A binder for this site on the HPt domain-containing protein from Allomuricauda has to cover leucines and methionines interspersed with acidic, basic and amide side chains. The surface is mostly helical, and burying its nonpolar parts risks taking water from the polar groups without offering them a partner.

Target sequence: MATKITIQQFESQLKNAEQPFDIKNLLTECMGQVALLEELIRLFKQNVLEFIGNLKVHLTNEDMKGLAFACHKMKSGIKMMKAHGLLQIVEQIDLESKTGKDLKHLNFLYNHFIDEYSRLEKQIDRECDEMKNQ

Starting minibinder, 71 residues: DIIEILKLLAKATRDKNLRKEIRRIIEPLEKSGGGLDPEPLKKLIGIIIFIYYNNKEEEEEEEEEDEEDDD

A model of the two together, with the target as the first chain:
């Protein structure tokens, strides 16, 4: 396709097309300390499972303030792991809980988060295994 | 002072593994002296604080379960 796009549009497409997670980058941020990285990953996974459970309860109870609080709490771990795909979903849940409050849309976003996390978890595990076998 | 913050976190945590990893980080920083790039250190501090608070939350949950009396 020979469509002309702006530099900003091209940069956005590269950012969105790149894998947001890179275990080597995270290891560098941990100053090469594998034990620190493994603890970070363990806690991230724990926080995601807690978020998934808490969101289910809040959706069932139609607790919009609970949804927003859970989203705020989850964002720090997602940003630390550079899980940009998950961040976009959590930001949409947070926005919907404060504006439209459409439960059908919220449940769609919730299931979308679970699907995206499942793919990310497999990527994390694969890259960790590859790092250890090198 | 980033090194002093790291020392305080190492002293405060009850997680022996976290303390050990923090001290492994402090040692080369003190040896290198000044001139360190602050951006990687800020990211490192964020990671350590995240781990510290999650470990502290787990410890507090365990203590609360043990301290709850069934009257």
């Amino acid at each position: 396709m020979a469509t002309k796009i702006t530099i900003q549009q091209f940069e956005s497409q590269l950012k969105n097309a790149e894998q947001p997670f890179d275990i080597k980058n995270l290891l560098t941020e941990c100053m090469g300390q594998v034990a620190l990285l493994e603890e970070l990953i363990r806690l991230f996974k724990q926080n995601v499972l807690e978020f998934i459970g808490n969101l289910k309860v809040h959706l069932t109870n139609e607790d919009m303030k609970g949804l927003a609080f859970a989203c705020h709490k989850m964002k720090s771990g997602i940003k630390m792991m550079k899980a940009h795909g998950l961040l976009q979903i959590v930001e949409q849940i947070d926005l919907e809980s404060k504006t439209g409050k459409d439960l059908k849309h919220l449940n769609f976003l919730y299931n979308h988060f679970i699907d995206e996390y499942s793919r990310l978890e497999k990527q994390i595990d694969r890259e960790c295994d590859e790092m250890k076998n090198q | 002072d980033i090194i002093e913050i790291l020392k305080l976190l190492a002293k405060a945590t009850r997680d022996k593994n976290l303390r050990k990893e923090i001290r492994r980080i402090i040692e080369p920083l003190e040896k290198s002296g000044g001139g360190l790039d602050p951006e990687p250190l800020k990211k490192l501090i964020g990671i350590i604080i995240f781990i510290y608070y999650n470990n502290k939350e787990e410890e507090e949950e365990e203590e609360e379960e043990d301290e709850e009396d069934d009257d």

None of these binders was made or assayed; all structures and binding effects were computed. Each mutant was compared with the parent, the best design up to that point. Residues belong to the binder unless labeled as the target's.

## Mutant 1: K43R

K43, in helix 3, had no assignable contacts because the starting design lacked a reliable pose. Its replacement by arginine was computed to be favorable. R43 formed a salt bridge with target E29, hydrogen-bonded to the backbone of target M80 and packed against both, while also touching the like-charged target K82. The broad guanidinium group probably linked acid and backbone better than lysine's amine could. This mutant became the parent.

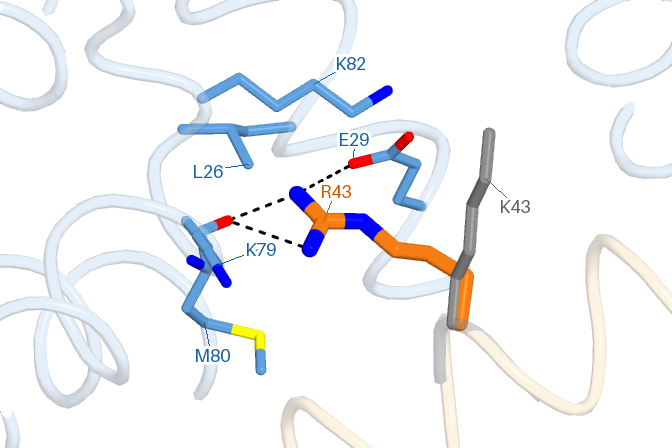
K43R near target E29, M80 and K82, with the old binder laid onto the new pose (old side chain gray, new orange, target residues blue). In every panel, a dashed line is a polar contact in that particular model; the text follows the consensus of the predictions, so the two can differ.

## Mutant 2: R43M, I48F, I51L

All three replacements lay in helix 3, where R43 paired with target E29, I48 grazed target L36, and I51 packed against target L36, E39, L40 and L43. The mutant was predicted to bind much more weakly and had no reliable pose. Methionine cannot form the salt bridge, but its effect was inseparable from the others.

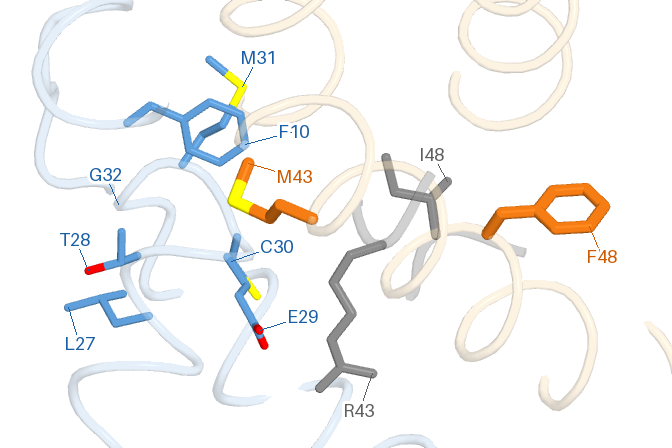
R43M and I48F laid onto the parent's pose, near target E29, C30 and M31.

## Mutant 3: E58D

E58, further along helix 3, formed a salt bridge with target R42 and a hydrogen bond with target Q46, close to the like-charged target E39. Aspartate was predicted to destabilize the complex, and the pose became uncertain. The shorter side chain may have failed to reach those partners.

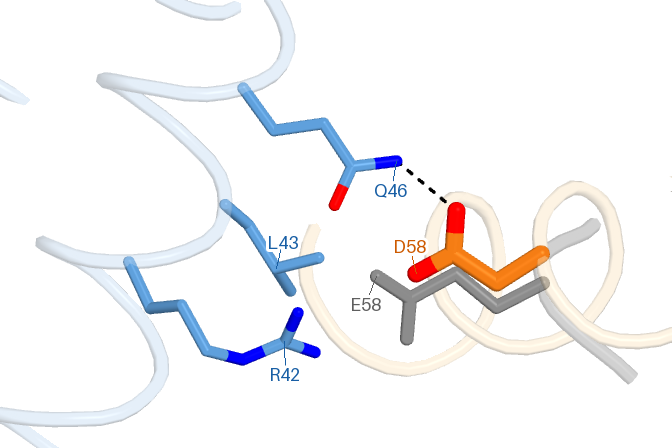
E58D beside target R42, L43 and Q46.

## Mutant 4: P28R

P28, in helix 2, only brushed target M31. With arginine there, the binder was predicted to bind much more tightly. R28 packed against target M31 and hydrogen-bonded to its backbone and to target Q33, while E21 gained a hydrogen bond to the same glutamine. A long hydrogen-bond donor apparently suited this exposed loop, and removing proline may also have helped the helix. P28R was carried forward.

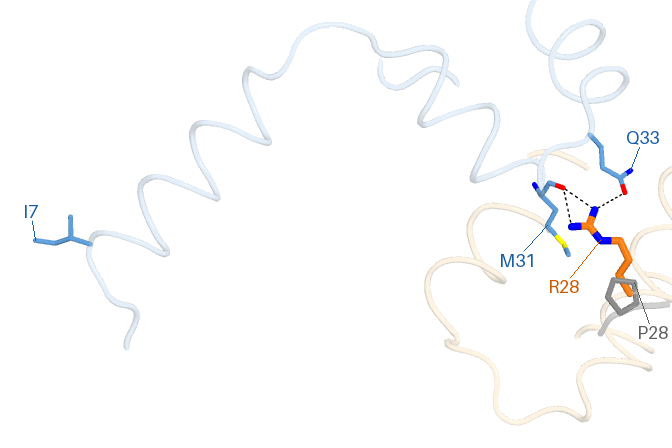
P28R beside target M31 and Q33, with the target's I7 also drawn.

## Mutant 5: L18V, R28Y, I51K

In helix 2, L18 lightly touched target L36 and R28 held the target's M31–Q33 loop; in helix 3, I51 lay against target L36, E39 and L43. By the model, this mutant was far less likely to bind, and it could not be placed with confidence. Losing arginine's hydrogen bonds or putting a charge among leucines could each have contributed.

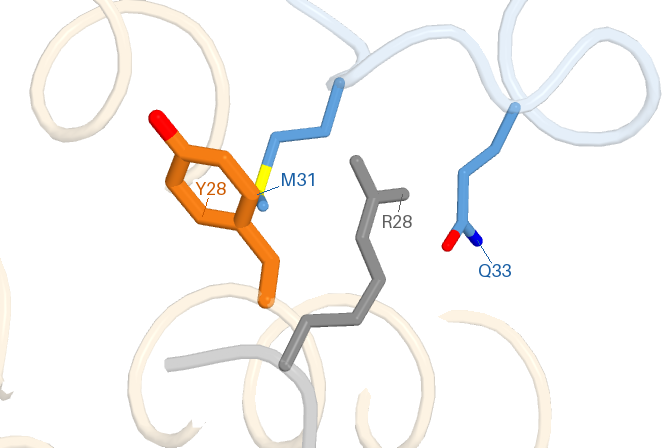
R28Y laid onto the parent's pose, beside target M31 and Q33.

## Mutant 6: R28V

Here only R28, with its hydrogen bonds to target M31 and Q33, was replaced. Valine was computed to be strongly unfavorable. It still packed against target M31, but the pose shifted, E21 lost a hydrogen bond to target Q33, I25 left that residue, and I47 left target E29. Nonpolar contact alone seemed insufficient to hold the loop.

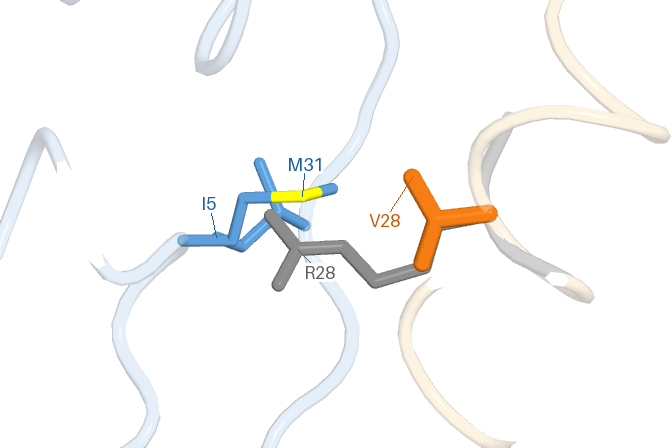
R28V near target I5 and M31, with the old binder laid onto the new pose.

## Mutant 7: E21T, R28K, F50W

E21, in helix 2, hydrogen-bonded to target Q33 and packed against target A35, and R28 engaged the same loop. F50, in helix 3, rested on target L40, G77 and M80. Together the replacements were predicted to destabilize the complex greatly, leaving no dependable pose. Altering both of these partners of target Q33 may have been costly, but no single cause could be assigned.

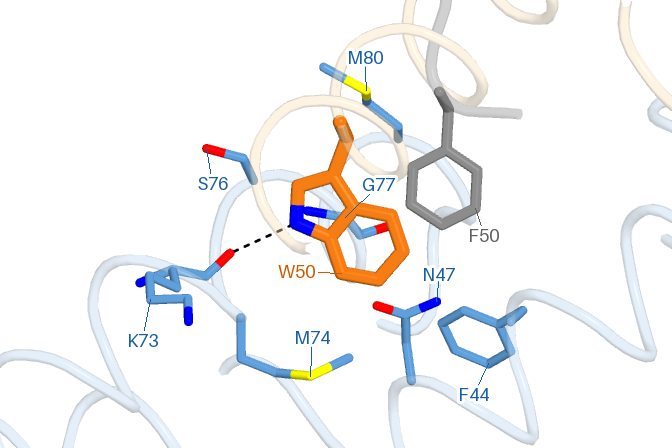
F50W among target F44, G77 and M80.

## Mutant 8: I47L

I47, in helix 3, packed against target E29, C30, L40 and M80. Its isomer leucine made the binder far less likely to bind, by the model, and no reliable pose remained. With size and polarity unchanged, the likely cause was branching that fitted this niche poorly.

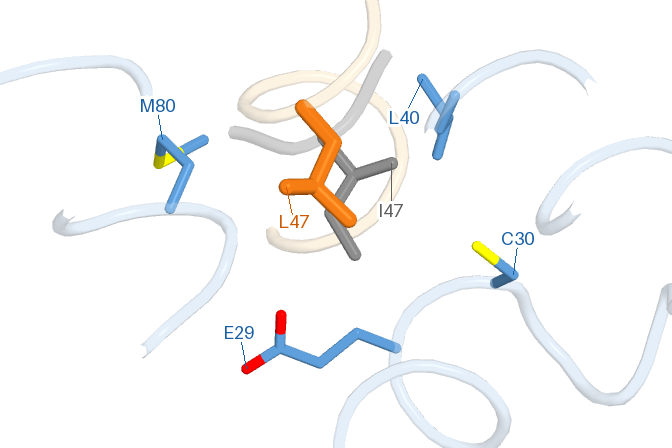
I47L among target E29, C30, L40 and M80.

## Mutant 9: L44F

L44, in helix 3, lay against target C30 and M31. The phenylalanine mutant was predicted to bind much more weakly. The ring kept those contacts and, along with I48, packed against target L36. However, E21 and R28 lost hydrogen bonds to target Q33, and R28 stopped packing against target M31. The added bulk may have pushed helix 2 away from the loop.

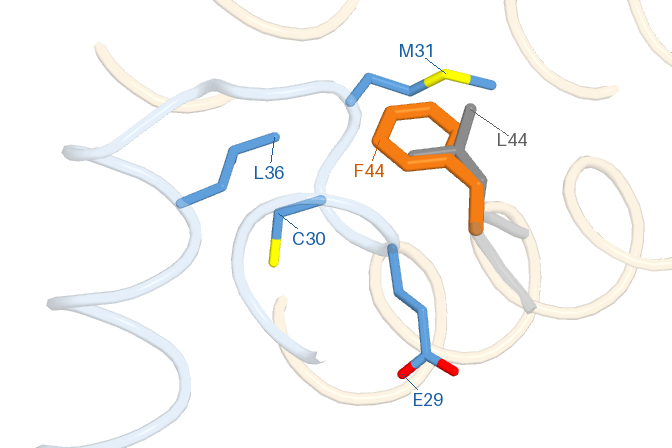
L44F beside target C30, M31 and L36.

## Mutant 10: L29A, R43H, F50H

L29, in helix 2, packed against target M31; R43 linked target E29 and M80; and F50 covered target L40, G77 and M80. The combination was computed to be highly unfavorable, with no trustworthy pose. Reduced nonpolar packing and loss of the salt bridge were plausible causes, though neither was isolated.

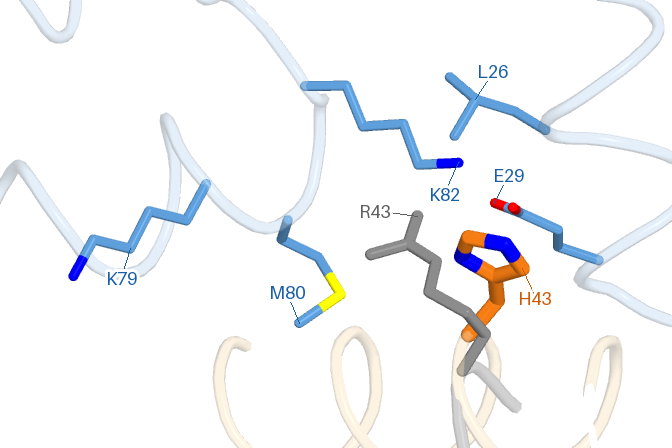
R43H laid onto the parent's pose, near target E29, M80 and K82.

## Mutant 11: I51M

I51 sat on target L36, E39 and L43. Methionine was predicted to destabilize the complex substantially. It retained these contacts and added target L40, but R43, L44 and I47 lost packing against target K82, C30 and E29, respectively. The longer side chain may have tilted helix 3, giving up contact elsewhere for a local gain.

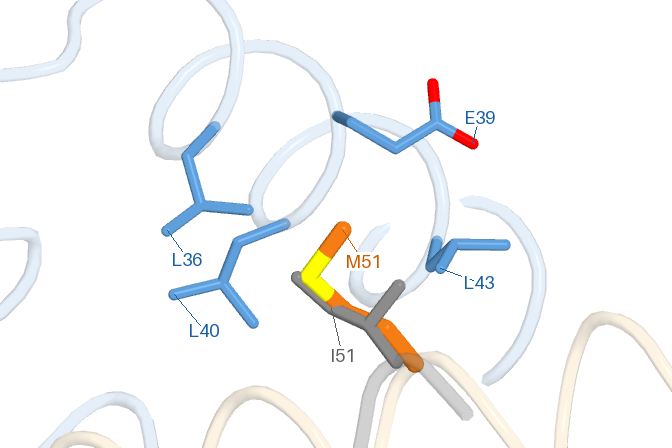
M51 from the I51M replacement among target L36, E39, L40 and L43.

## Mutant 12: E21T

E21 touched target A35 and hydrogen-bonded to target Q33, partly through backbone. Threonine alone was predicted to make binding much weaker, and the pose was no longer well defined. This parent may have depended on glutamate's longer reach to the loop.

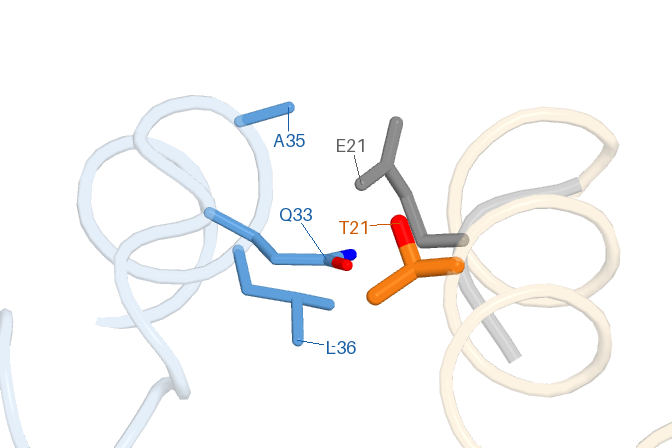
E21T laid onto the parent's pose, near target Q33, A35 and L36.

## Mutant 13: N54R

N54, in helix 3, packed against target L43 and hydrogen-bonded to target N47. By the model, the arginine mutant was less likely to bind. R54 preserved both interactions and added a salt bridge with target E50, so the contacts did not explain the result.

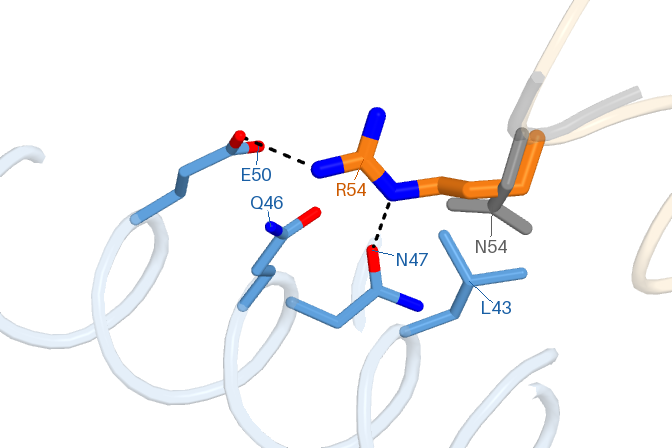
N54R beside target L43, N47 and E50.

## Mutant 14: E57R

E57, a turn further along helix 3, formed a salt bridge with target K73. Reversing its charge was predicted to stabilize the complex. R57 hydrogen-bonded to target N47 and paired with target E50, which apparently outweighed the like charge of target K73 nearby. This mutant became the parent.

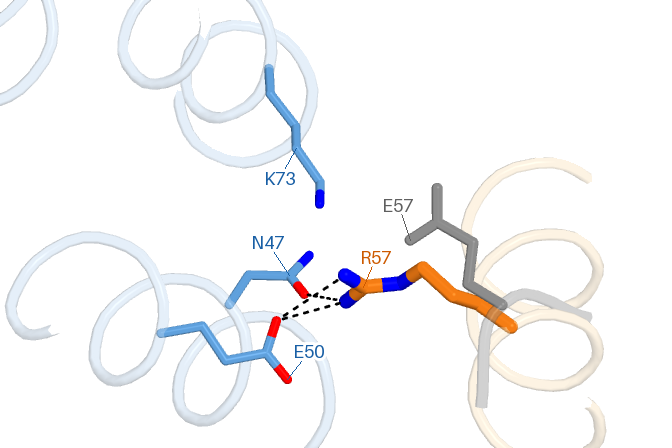
E57R among target N47, E50 and K73.

## Mutant 15: F50W, I51V, N55L

Along helix 3, F50 contacted target L40, G77 and M80; I51 contacted target E39, L40 and L43; and N55 skimmed target E39, R42 and L43. The mutant was predicted to bind more tightly. W50 extended its packing to target L43 and F44, V51 exchanged target E39 for L36, and L55 settled against target E39 and L43. I47 also reached target L36, while E21 left it and R24 left target Q33.

Fuller coverage of the nonpolar patch probably accounted for the gain, although no replacement could be credited alone. The contrast with mutant 7 suggested that the effect of W50 depended on its context or had been masked there. All three were retained.

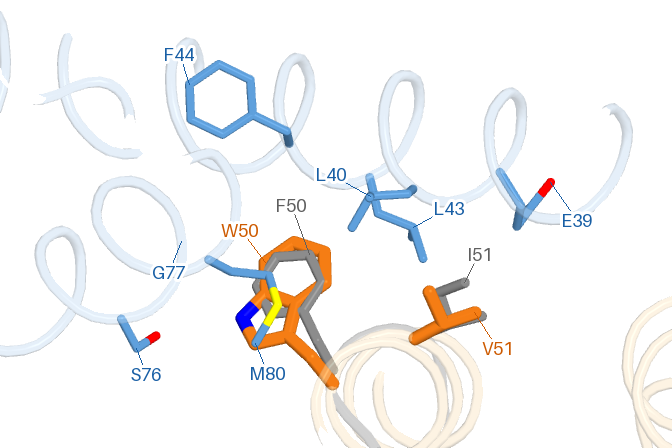
F50W and I51V against target L40, L43, F44 and M80.

## Mutant 16: L44V

L44 still packed against target C30 and M31. Shortening it to valine was computed to be very unfavorable. V44 kept both contacts and W50 gained target S76, but E21 and R28 lost hydrogen bonds to target Q33, and L29 left target M31. As phenylalanine had broken the same bonds, leucine probably set the spacing between helix 2 and the loop.

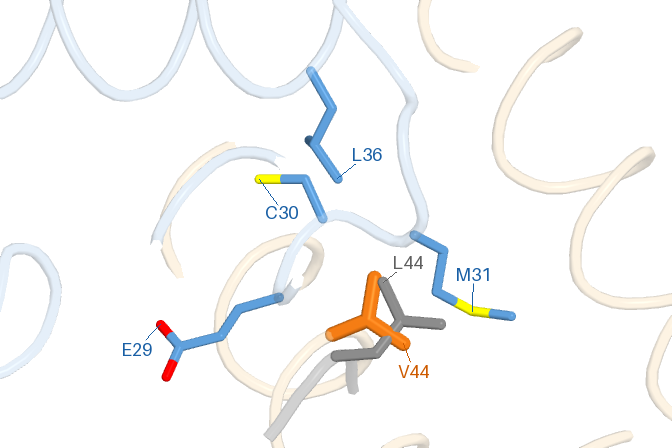
L44V beside target C30, M31 and L36.

## Mutant 17: E21T, Y53E, E68G

E21 contacted target Q33 and A35, whereas Y53 and E68, in helix 3, had no persistent target contacts. Predicted binding was essentially unchanged, and the parent was kept. T21 only packed against target Q33, and R24 took over from R28 in hydrogen-bonding to it; E53 and G68 remained unengaged. This compensation, or the revised helix 3 interface, may explain why threonine was tolerated here but not in mutant 12.

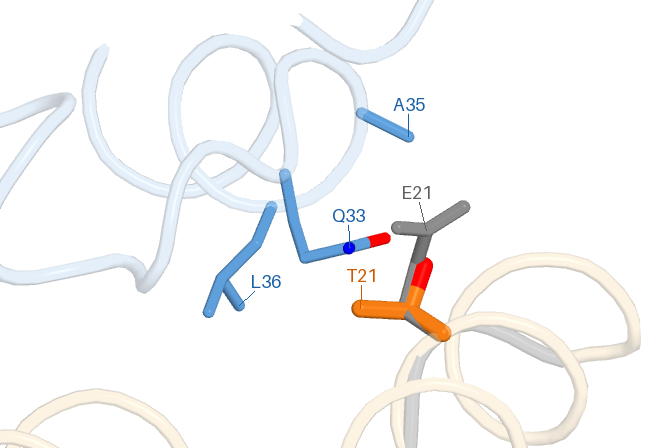
E21T near target Q33, A35 and L36, with the old binder laid onto the new pose.

## Final design and site preferences

The best design was mutant 15, carrying P28R, K43R, F50W, I51V, N55L and E57R. It had a confidently modelled interface and was predicted to bind much more tightly than the starting design.

Final sequence: DIIEILKLLAKATRDKNLRKEIRRIIERLEKSGGGLDPEPLKRLIGIIIWVYYNLKREEEEEEEEDEEDDD

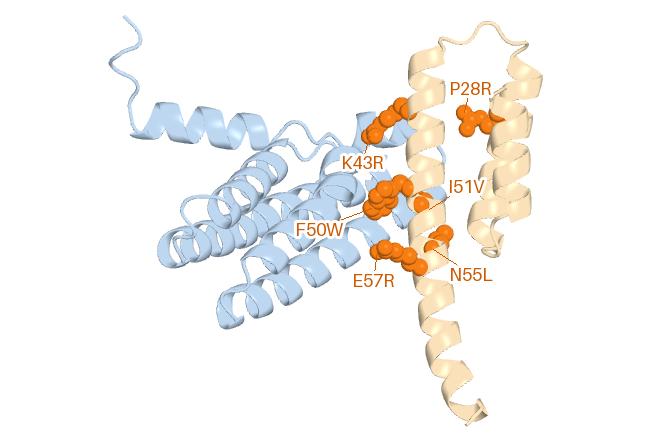
The final complex, with the target pale blue, the binder pale orange and side chains that differ from the start as orange spheres.

The predictions favor a closely fitted nonpolar center: leucine at 44 against target C30 and M31, isoleucine at 47 against target C30, L36 and M80, and W50, V51 and L55, as a set, over the patch around target L40 and L43.

Around that center they favor long polar side chains. R43 serves target E29 and the M80 backbone, R28 and E21 hold the target's M31–Q33 loop with packing from I25 and L29, and E58 reaches target R42. Asparagine is preferred to arginine at 54, facing target N47. Arginine was favored at 57, although its bonds to target N47 and E50 did not persist in the final model.

The changes to avoid are valine or phenylalanine at 44, leucine at 47, methionine at 51, valine at 28 and aspartate at 58; threonine at 21 is risky and depends on context. An added contact was often computed to be unfavorable when it came with losses elsewhere in the interface.